Biochemist: The target is a carboxymuconolactone decarboxylase family protein from Rhodospirillales: MHGKLPETPELAAIRARETTIGVPLDYQRDMAEASPGSALRLQEIGRLVRENQSVPEPVAMMAALGATTAEDCGDCVQIYVNLALKAGVDKAMVKAALEHRYSDLPTDLKLGFCFGRTVSENDPMLLEKGQALEARFGRKALVDLALVVALARFYPTVKRALGHSRTCAEAKVKI

The starting binder is a nanobody, numbered sequentially rather than by an antibody scheme: EVQLVESGGGLVQAGGSLRLSCVASGIIDSDDNMAWYRQPPGNERDWVATIVGDSKYYADSVKGRFTVSRDNAKNTLYLQMNSLEPEDTATYYCWDGDPDIWGQGTLVTVSS

In silico complex, binder last:
Amino acid sequence: MHGKLPETPELAAIRARETTIGVPLDYQRDMAEASPGSALRLQEIGRLVRENQSVPEPVAMMAALGATTAEDCGDCVQIYVNLALKAGVDKAMVKAALEHRYSDLPTDLKLGFCFGRTVSENDPMLLEKGQALEARFGRKALVDLALVVALARFYPTVKRALGHSRTCAEAKVKI
Amino acid sequence: EVQLVESGGGLVQAGGSLRLSCVASGIIDSDDNMAWYRQPPGNERDWVATIVGDSKYYADSVKGRFTVSRDNAKNTLYLQMNSLEPEDTATYYCWDGDPDIWGQGTLVTVSS
Repeated sequence: MHGKLPETPELAAIRARETTIGVPLDYQRDMAEASPGSALRLQEIGRLVRENQSVPEPVAMMAALGATTAEDCGDCVQIYVNLALKAGVDKAMVKAALEHRYSDLPTDLKLGFCFGRTVSENDPMLLEKGQALEARFGRKALVDLALVVALARFYPTVKRALGHSRTCAEAKVKI
Repeated sequence: EVQLVESGGGLVQAGGSLRLSCVASGIIDSDDNMAWYRQPPGNERDWVATIVGDSKYYADSVKGRFTVSRDNAKNTLYLQMNSLEPEDTATYYCWDGDPDIWGQGTLVTVSS
């Protein structure tokens, strides 16, 4: 997907990320063209949060999925669908979460998804969901997962600021 | 003060098996889970498996082929890798929840 020029560090990072998430990052390529340093920083922020989680990866990915379903961004939801599947969450469980069938989810995945959604919606049940997560995985895990939820919302915010929100909102999620 | 030392990597043919070990020295934060990550050449570091208490979690790509376990008396985390595929080629890292501490890792090369 790169042009004829040698691959720069920021383009290499974008390509590697696209391979992992299975979704094009056109807005990040636009960032790299205008401000290569900003594209690198955005990639580093993501990496630092992803690599430093105290919860199991499928729990973190379900929390990110829950957070993004509160956003009007199909591409953003698709990223965490893909990452949840890659983390070993069954397709049926991802579908159940997106269709609000929480009783079909194993306890740990339900904790993650509902935490992410309630934080993003600023739902009155937030304290209860946070306490349940903390009881299961500890206080450090709650703190680290808060960053995962924020990161999941960070990308839609950047996309909107850069004029990419229409394509995001119109994207159809595939499971 | 905690150091993580991975071992057990090597060259193996597709379909083969390896067992990786990670010995933790020093005090492990009791709140941390333990996990295996891998970094394929030229790619991002990927999560492989996690153990927290008695619960075990696996990436989809390794489910049914890899088993994580630990021996708490020895402060040792294990990764049993069966039915290895060329796509499993990577440097494997053990992690104990400290974001600033990564060992040198152990290289696994799976030839076709």

How does it sit?

Structural biologist: Every judgment of binding here comes from scoring interfaces in predicted structures, so neither poses nor outcomes are measured. The nanobody lies across the target's N52 to P56 loop and nearby helices. From CDR2, T50 and Y57 rest on target P56, while V52 meets target F137. N33 in CDR1 hydrogen-bonds to the backbone of target S54, and W95 in CDR3 covers target N52 and Q53. The framework joins in, with W47 against target E57, P58 and A87, and D60 and K63 at target K86 and G88, respectively.

Biochemist: What does the replacement D98→T do in the binder's CDR3?

Structural biologist: D98 has no stable contact with the target. The variant ranks far worse than the start, which remains our reference, the best design so far. It has no reliable pose, and the contacts don't explain the loss.

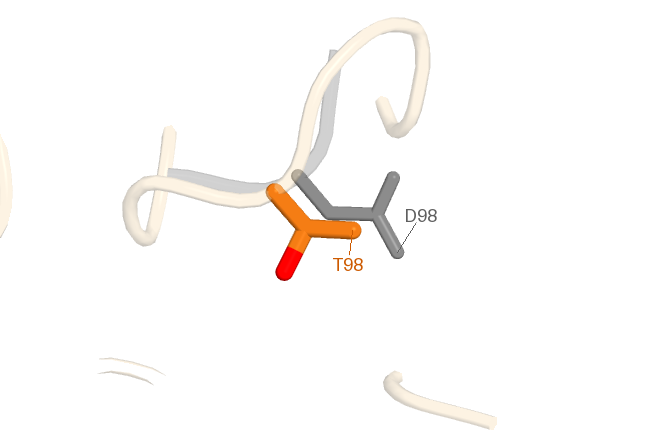
Binder D98→T, with no target residue near enough to draw; close-ups show old side chains in gray, new ones in orange and target residues in blue. Each close-up shows one of several predicted models, with close polar atoms joined by dashes; a bond that most other predictions lack is treated as absent in the text.

Biochemist: And V52→F in CDR2?

Structural biologist: The valine leans on target F137. Predicted affinity increases greatly, making this the reference. The phenylalanine keeps that contact and also reaches target P56 and R136. Its larger ring probably fills the space between the target's loop and helix, burying nonpolar surface that valine cannot reach.

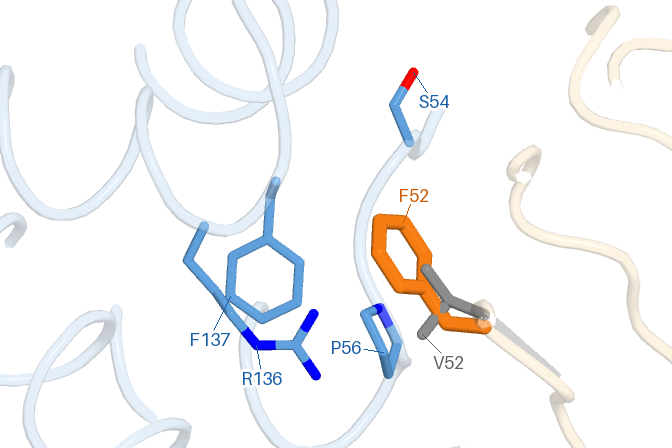
Binder V52→F with target S54, P56, R136 and F137.

Biochemist: With F52 in place, what about G53→R next door?

Structural biologist: The glycine makes no lasting target contact. This variant ranks far worse and is dropped. The new arginine lies close to target R136, so repulsion between positive charges is the likely cause.

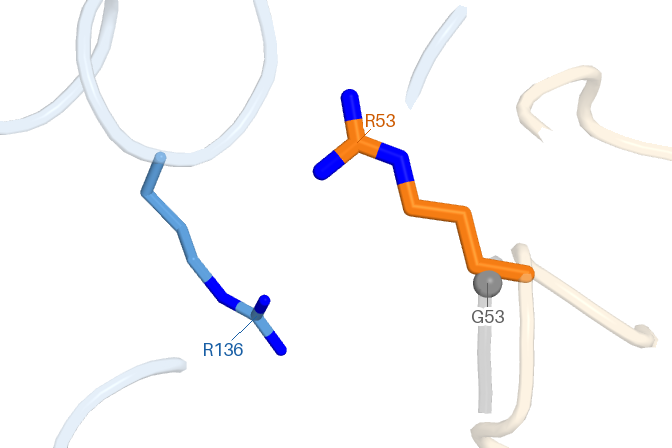
Binder G53→R with target R136.

Biochemist: How does K56→T, also in CDR2, compare?

Structural biologist: The lysine has no regular partner on the target. Predicted affinity is essentially unchanged, and the reference keeps K56. Threonine finds no partner either, suggesting that this side chain contributes little to the interface.

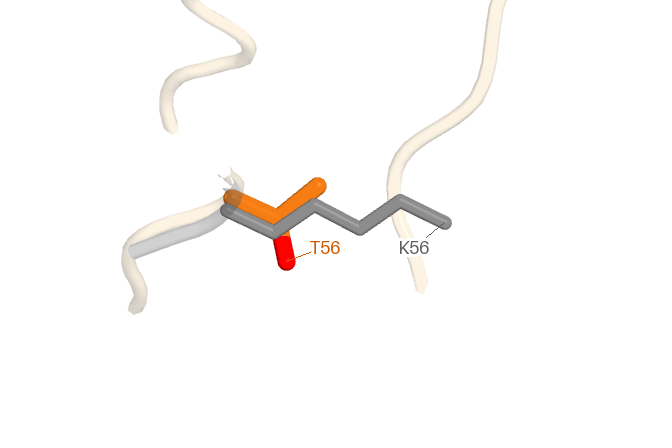
Binder K56→T, with no target residue near enough to draw.

Biochemist: Suppose they come together, as G53→R + K56→T?

Structural biologist: Neither original residue engages the target steadily. The pair ranks far below the reference. Binder T56 stays unengaged, R53 again approaches target R136, and binder S55 loses its hydrogen bond to that arginine. The single replacements point to R53 as the cause.

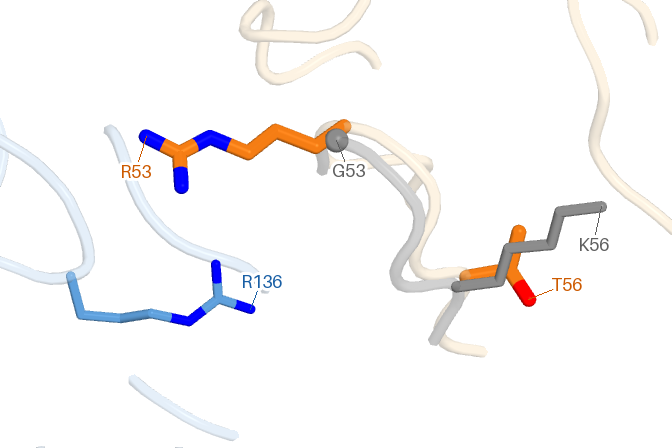
Binder G53→R + K56→T with target R136.

Biochemist: What happens with D98→T + P99→R in CDR3?

Structural biologist: D98 has no steady contact, while P99 rests against target N52. Predicted affinity increases, and both replacements join F52 in the reference. T98 only grazes target K140, and R99 has no consistent partner. Around them, binder D100 gains a salt bridge to target K140. Binder W95 gains contact with target N52 and trades packing on Q53 for a hydrogen bond to its backbone, while binder F52 slips off target P56.

Removing a proline and a negative charge may let the loop settle differently. Neither replacement can take sole credit, since D98→T alone appears only in the starting background.

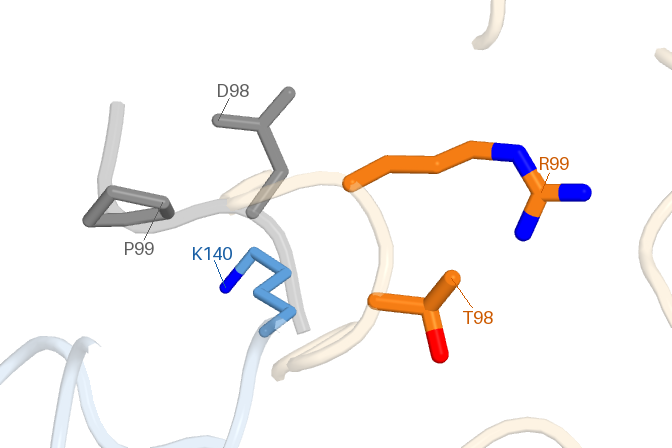
Binder D98→T + P99→R with target K140.

Biochemist: How about Y57→L + G97→S, spanning CDR2 and CDR3?

Structural biologist: Y57 lies against target P56 and P58 and hydrogen-bonds to target D108; G97 bonds through its backbone to target K140. The variant ranks far worse, with no dependable pose. Leucine lacks the ring and hydroxyl, and serine may restrict a backbone shape that glycine allows, but their effects can't be separated.

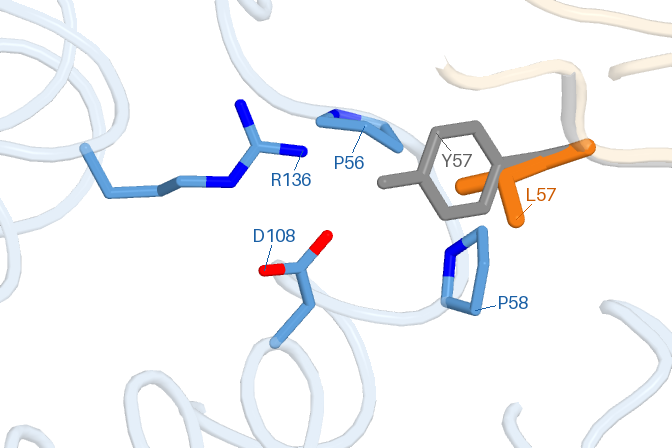
Binder Y57→L with target P56, P58, D108 and R136.

Biochemist: What does adding a hydroxyl through F52→Y do?

Structural biologist: In the reference, F52 presses on target R136 and F137. Predicted affinity decreases sharply. Tyrosine contacts target P56 and F137 and hydrogen-bonds to the F137 backbone, but leaves R136. Binder N33 stops packing against target S54, and binder W95 reverts from bonding with target Q53 to packing against it. Accommodating the hydroxyl may shift the binder enough to cost more than the new bond repays.

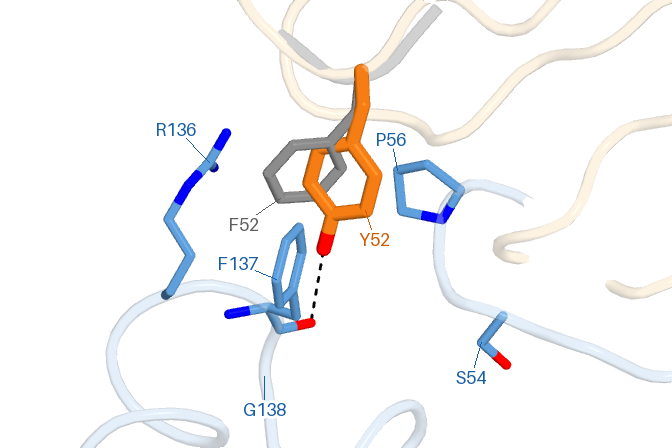
Binder F52→Y with target S54, P56, R136, F137 and G138.

Biochemist: And S55→D in CDR2 paired with a CDR3 change, S55→D + T98→F?

Structural biologist: S55 hydrogen-bonds to target R136, and T98 brushes target K140. This ranks far worse, and its placement is uncertain. Aspartate beside arginine sounds attractive, but it might fit poorly, or the phenylalanine might disturb CDR3.

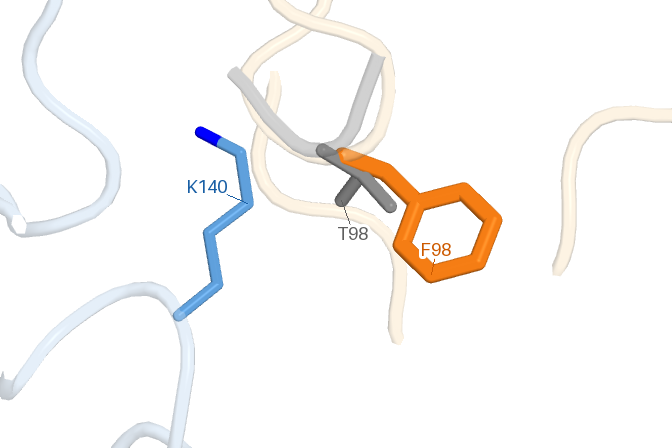
Binder T98→F with target K140.

Biochemist: What about W95→D in CDR3?

Structural biologist: The tryptophan covers target N52 and bonds to the backbone of target Q53. Predicted affinity decreases steeply, and no convincing pose emerges. Aspartate offers neither the broad ring nor its hydrogen-bond donor, which probably explains the loss.

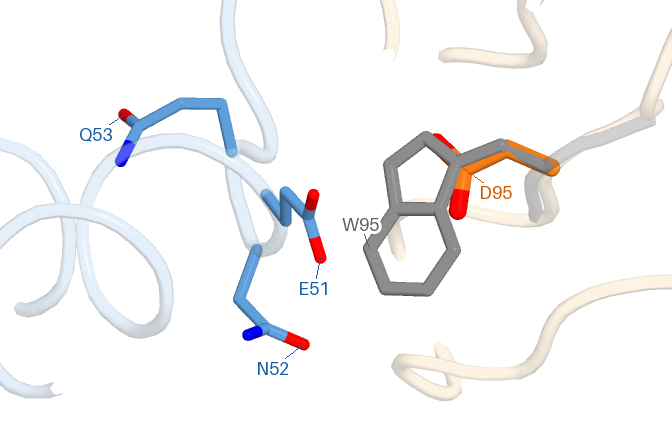
Binder W95→D with target E51, N52 and Q53.

Biochemist: How does Y57→Q fare?

Structural biologist: The tyrosine spans target P56, P58 and D108. Glutamine ranks far worse and leaves the pose unresolved. It can form hydrogen bonds, but presumably cannot replace an aromatic face lying against proline rings.

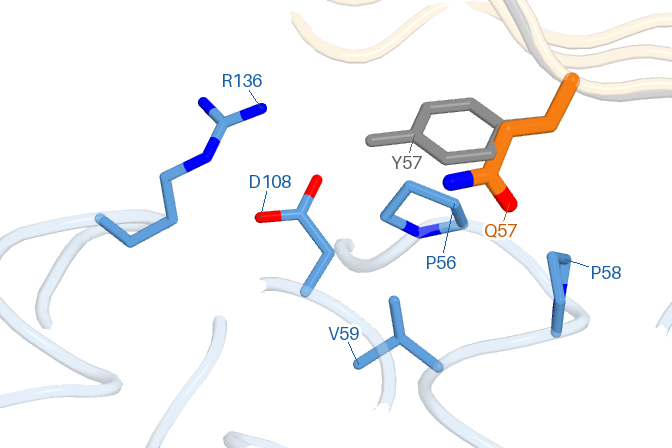
Binder Y57→Q with target P56, P58, V59, D108 and R136.

Biochemist: Back at the CDR2 glycine, what does G53→S do?

Structural biologist: G53 still has no steady partner. The variant ranks about level with the reference, so glycine stays. Serine makes no lasting contact either; a small neutral side chain seems tolerated where arginine is not.

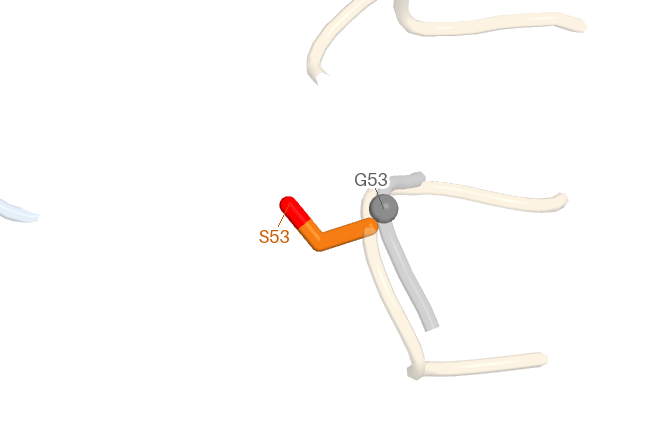
Binder G53→S, with no target residue near enough to draw.

Biochemist: And the combination Y57→R + T98→S?

Structural biologist: Y57 contacts the target's P56, P58 and D108, while T98 skims target K140. There is a large decrease in predicted affinity, with no trustworthy pose. Arginine could in principle pair with target D108, but losing the ring may outweigh that. The serine's share is unknown.

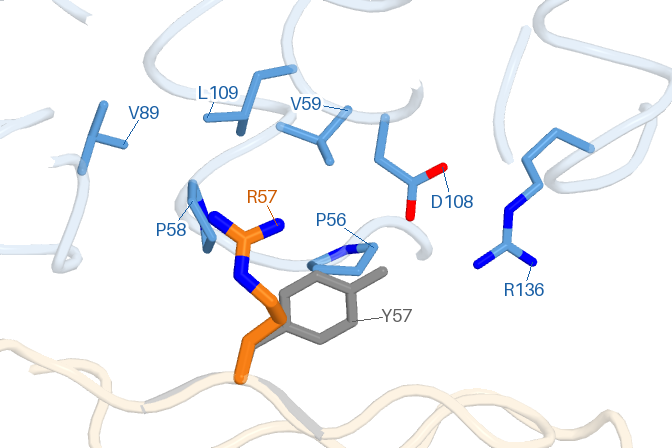
Binder Y57→R with target residues including P56, P58, D108 and R136.

Biochemist: What comes of F52→D?

Structural biologist: The ring sits against target R136 and F137. Aspartate ranks far worse, and the binder cannot be placed with confidence. Despite the nearby arginine, this patch appears to favor nonpolar bulk over a short, charged side chain that is costly to bury.

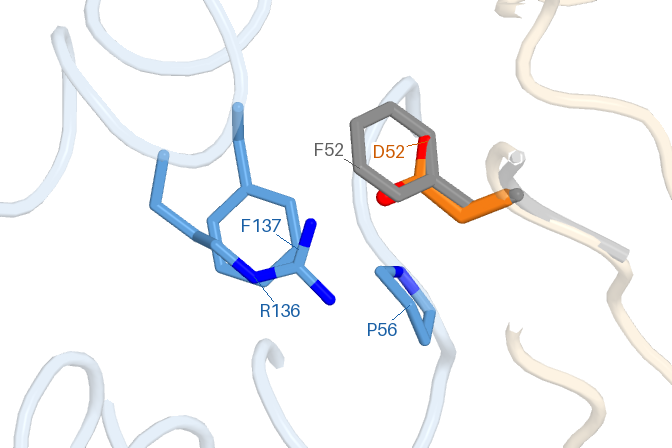
Binder F52→D with target P56, R136 and F137.

Biochemist: How about N33→S + T98→Y, in CDR1 and CDR3?

Structural biologist: N33 rests on target S54 and bonds to its backbone; T98 just reaches target K140. Predicted affinity decreases greatly, and the pose is doubtful. Serine may be too short to keep the bond, or tyrosine too bulky for the loop.

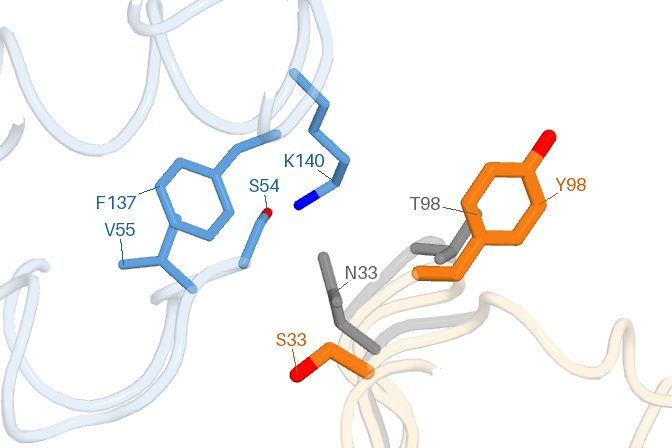
Binder N33→S + T98→Y with target S54, V55, F137 and K140.

Biochemist: What does Y57→V give?

Structural biologist: It removes the ring on target P56 and P58 and the hydroxyl bonded to target D108. The variant ranks far worse, without a credible pose. Being hydrophobic is apparently not enough, as valine lacks both tyrosine's reach and its polar tip.

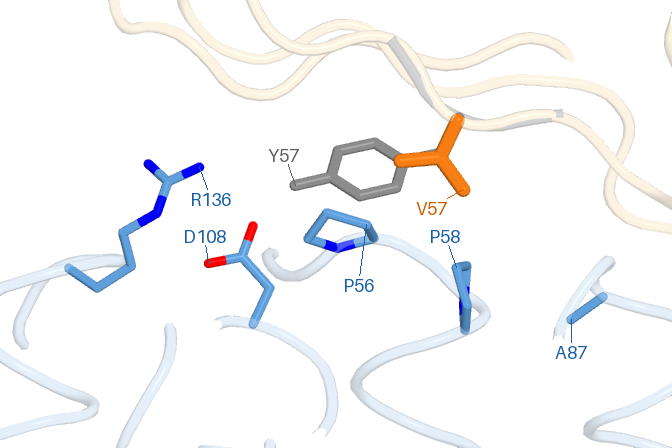
Binder Y57→V with target P56, P58, A87, D108 and R136.

Biochemist: And D100→S in CDR3?

Structural biologist: D100 forms a salt bridge with target K140 but also lies near the negatively charged target D144. The variant ranks better and becomes the reference. Serine hydrogen-bonds to target N52 and K140, although binder N33 loses its packing on target S54. A neutral hydroxyl probably keeps the lysine engaged while avoiding repulsion from the neighboring acid.

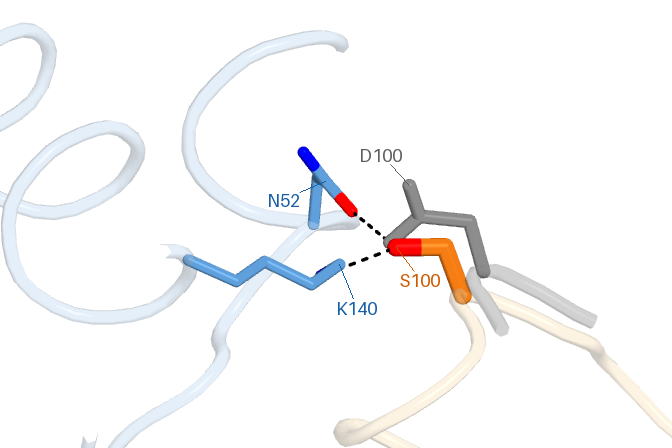
Binder D100→S with target N52 and K140.

Biochemist: From there, what about T50→F + S100→D?

Structural biologist: T50 in CDR2 touches target P56, and S100 bonds to target N52 and K140. Predicted affinity decreases sharply, with no reliable pose. Restoring aspartate undoes the previous gain, and phenylalanine may crowd the proline, though its effect isn't isolated.

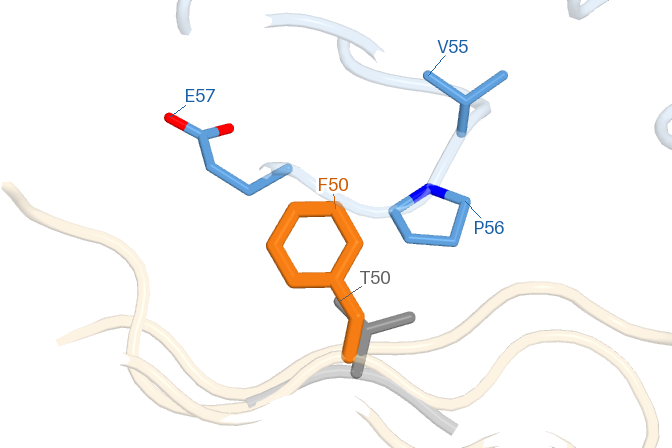
Binder T50→F with target V55, P56 and E57.

Biochemist: Which design ranks best overall?

Structural biologist: The one carrying V52→F + D98→T + P99→R + D100→S. It has a confidently predicted interface and ranks far better than the start: EVQLVESGGGLVQAGGSLRLSCVASGIIDSDDNMAWYRQPPGNERDWVATIFGDSKYYADSVKGRFTVSRDNAKNTLYLQMNSLEPEDTATYYCWDGTRSIWGQGTLVTVSS

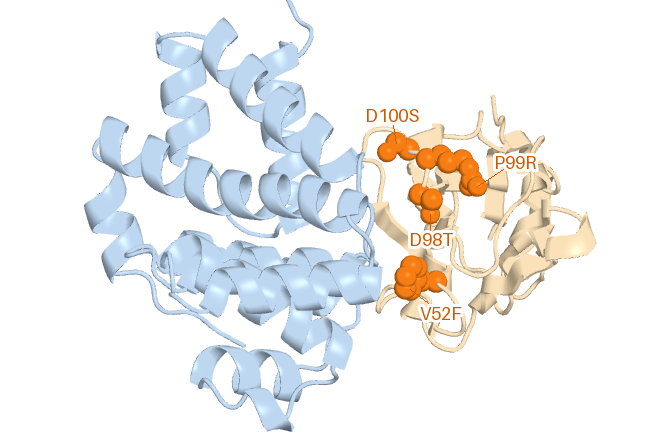
The final complex, with the target in pale blue, the binder in pale orange and side chains that differ from the start as orange spheres.

Biochemist: So what does this target want from a binder?

Structural biologist: The predictions favor aromatic anchors around its N52 to P56 loop. Binder position 52 does best with phenylalanine against target R136 and F137, position 57 with tyrosine joining the target's prolines to D108, and position 95 with tryptophan at target N52 and Q53. At binder position 100, neutral serine suits the mixed charges of target K140 and D144 better than aspartate. Binder T98 and R99 are supported only as a pair.

Binder N33, S55 and G97 supply hydrogen bonds and T50 adds packing, though none is changed alone. The framework contacts are untested: W47, D60 and K63, along with E44 pairing with target R17 and R50, and W102 against target E51.

The predictions disfavor arginine at binder position 53 near target R136, a hydroxyl or acid at binder position 52, and giving up any of the aromatic anchors, even where a complementary charge looks within reach.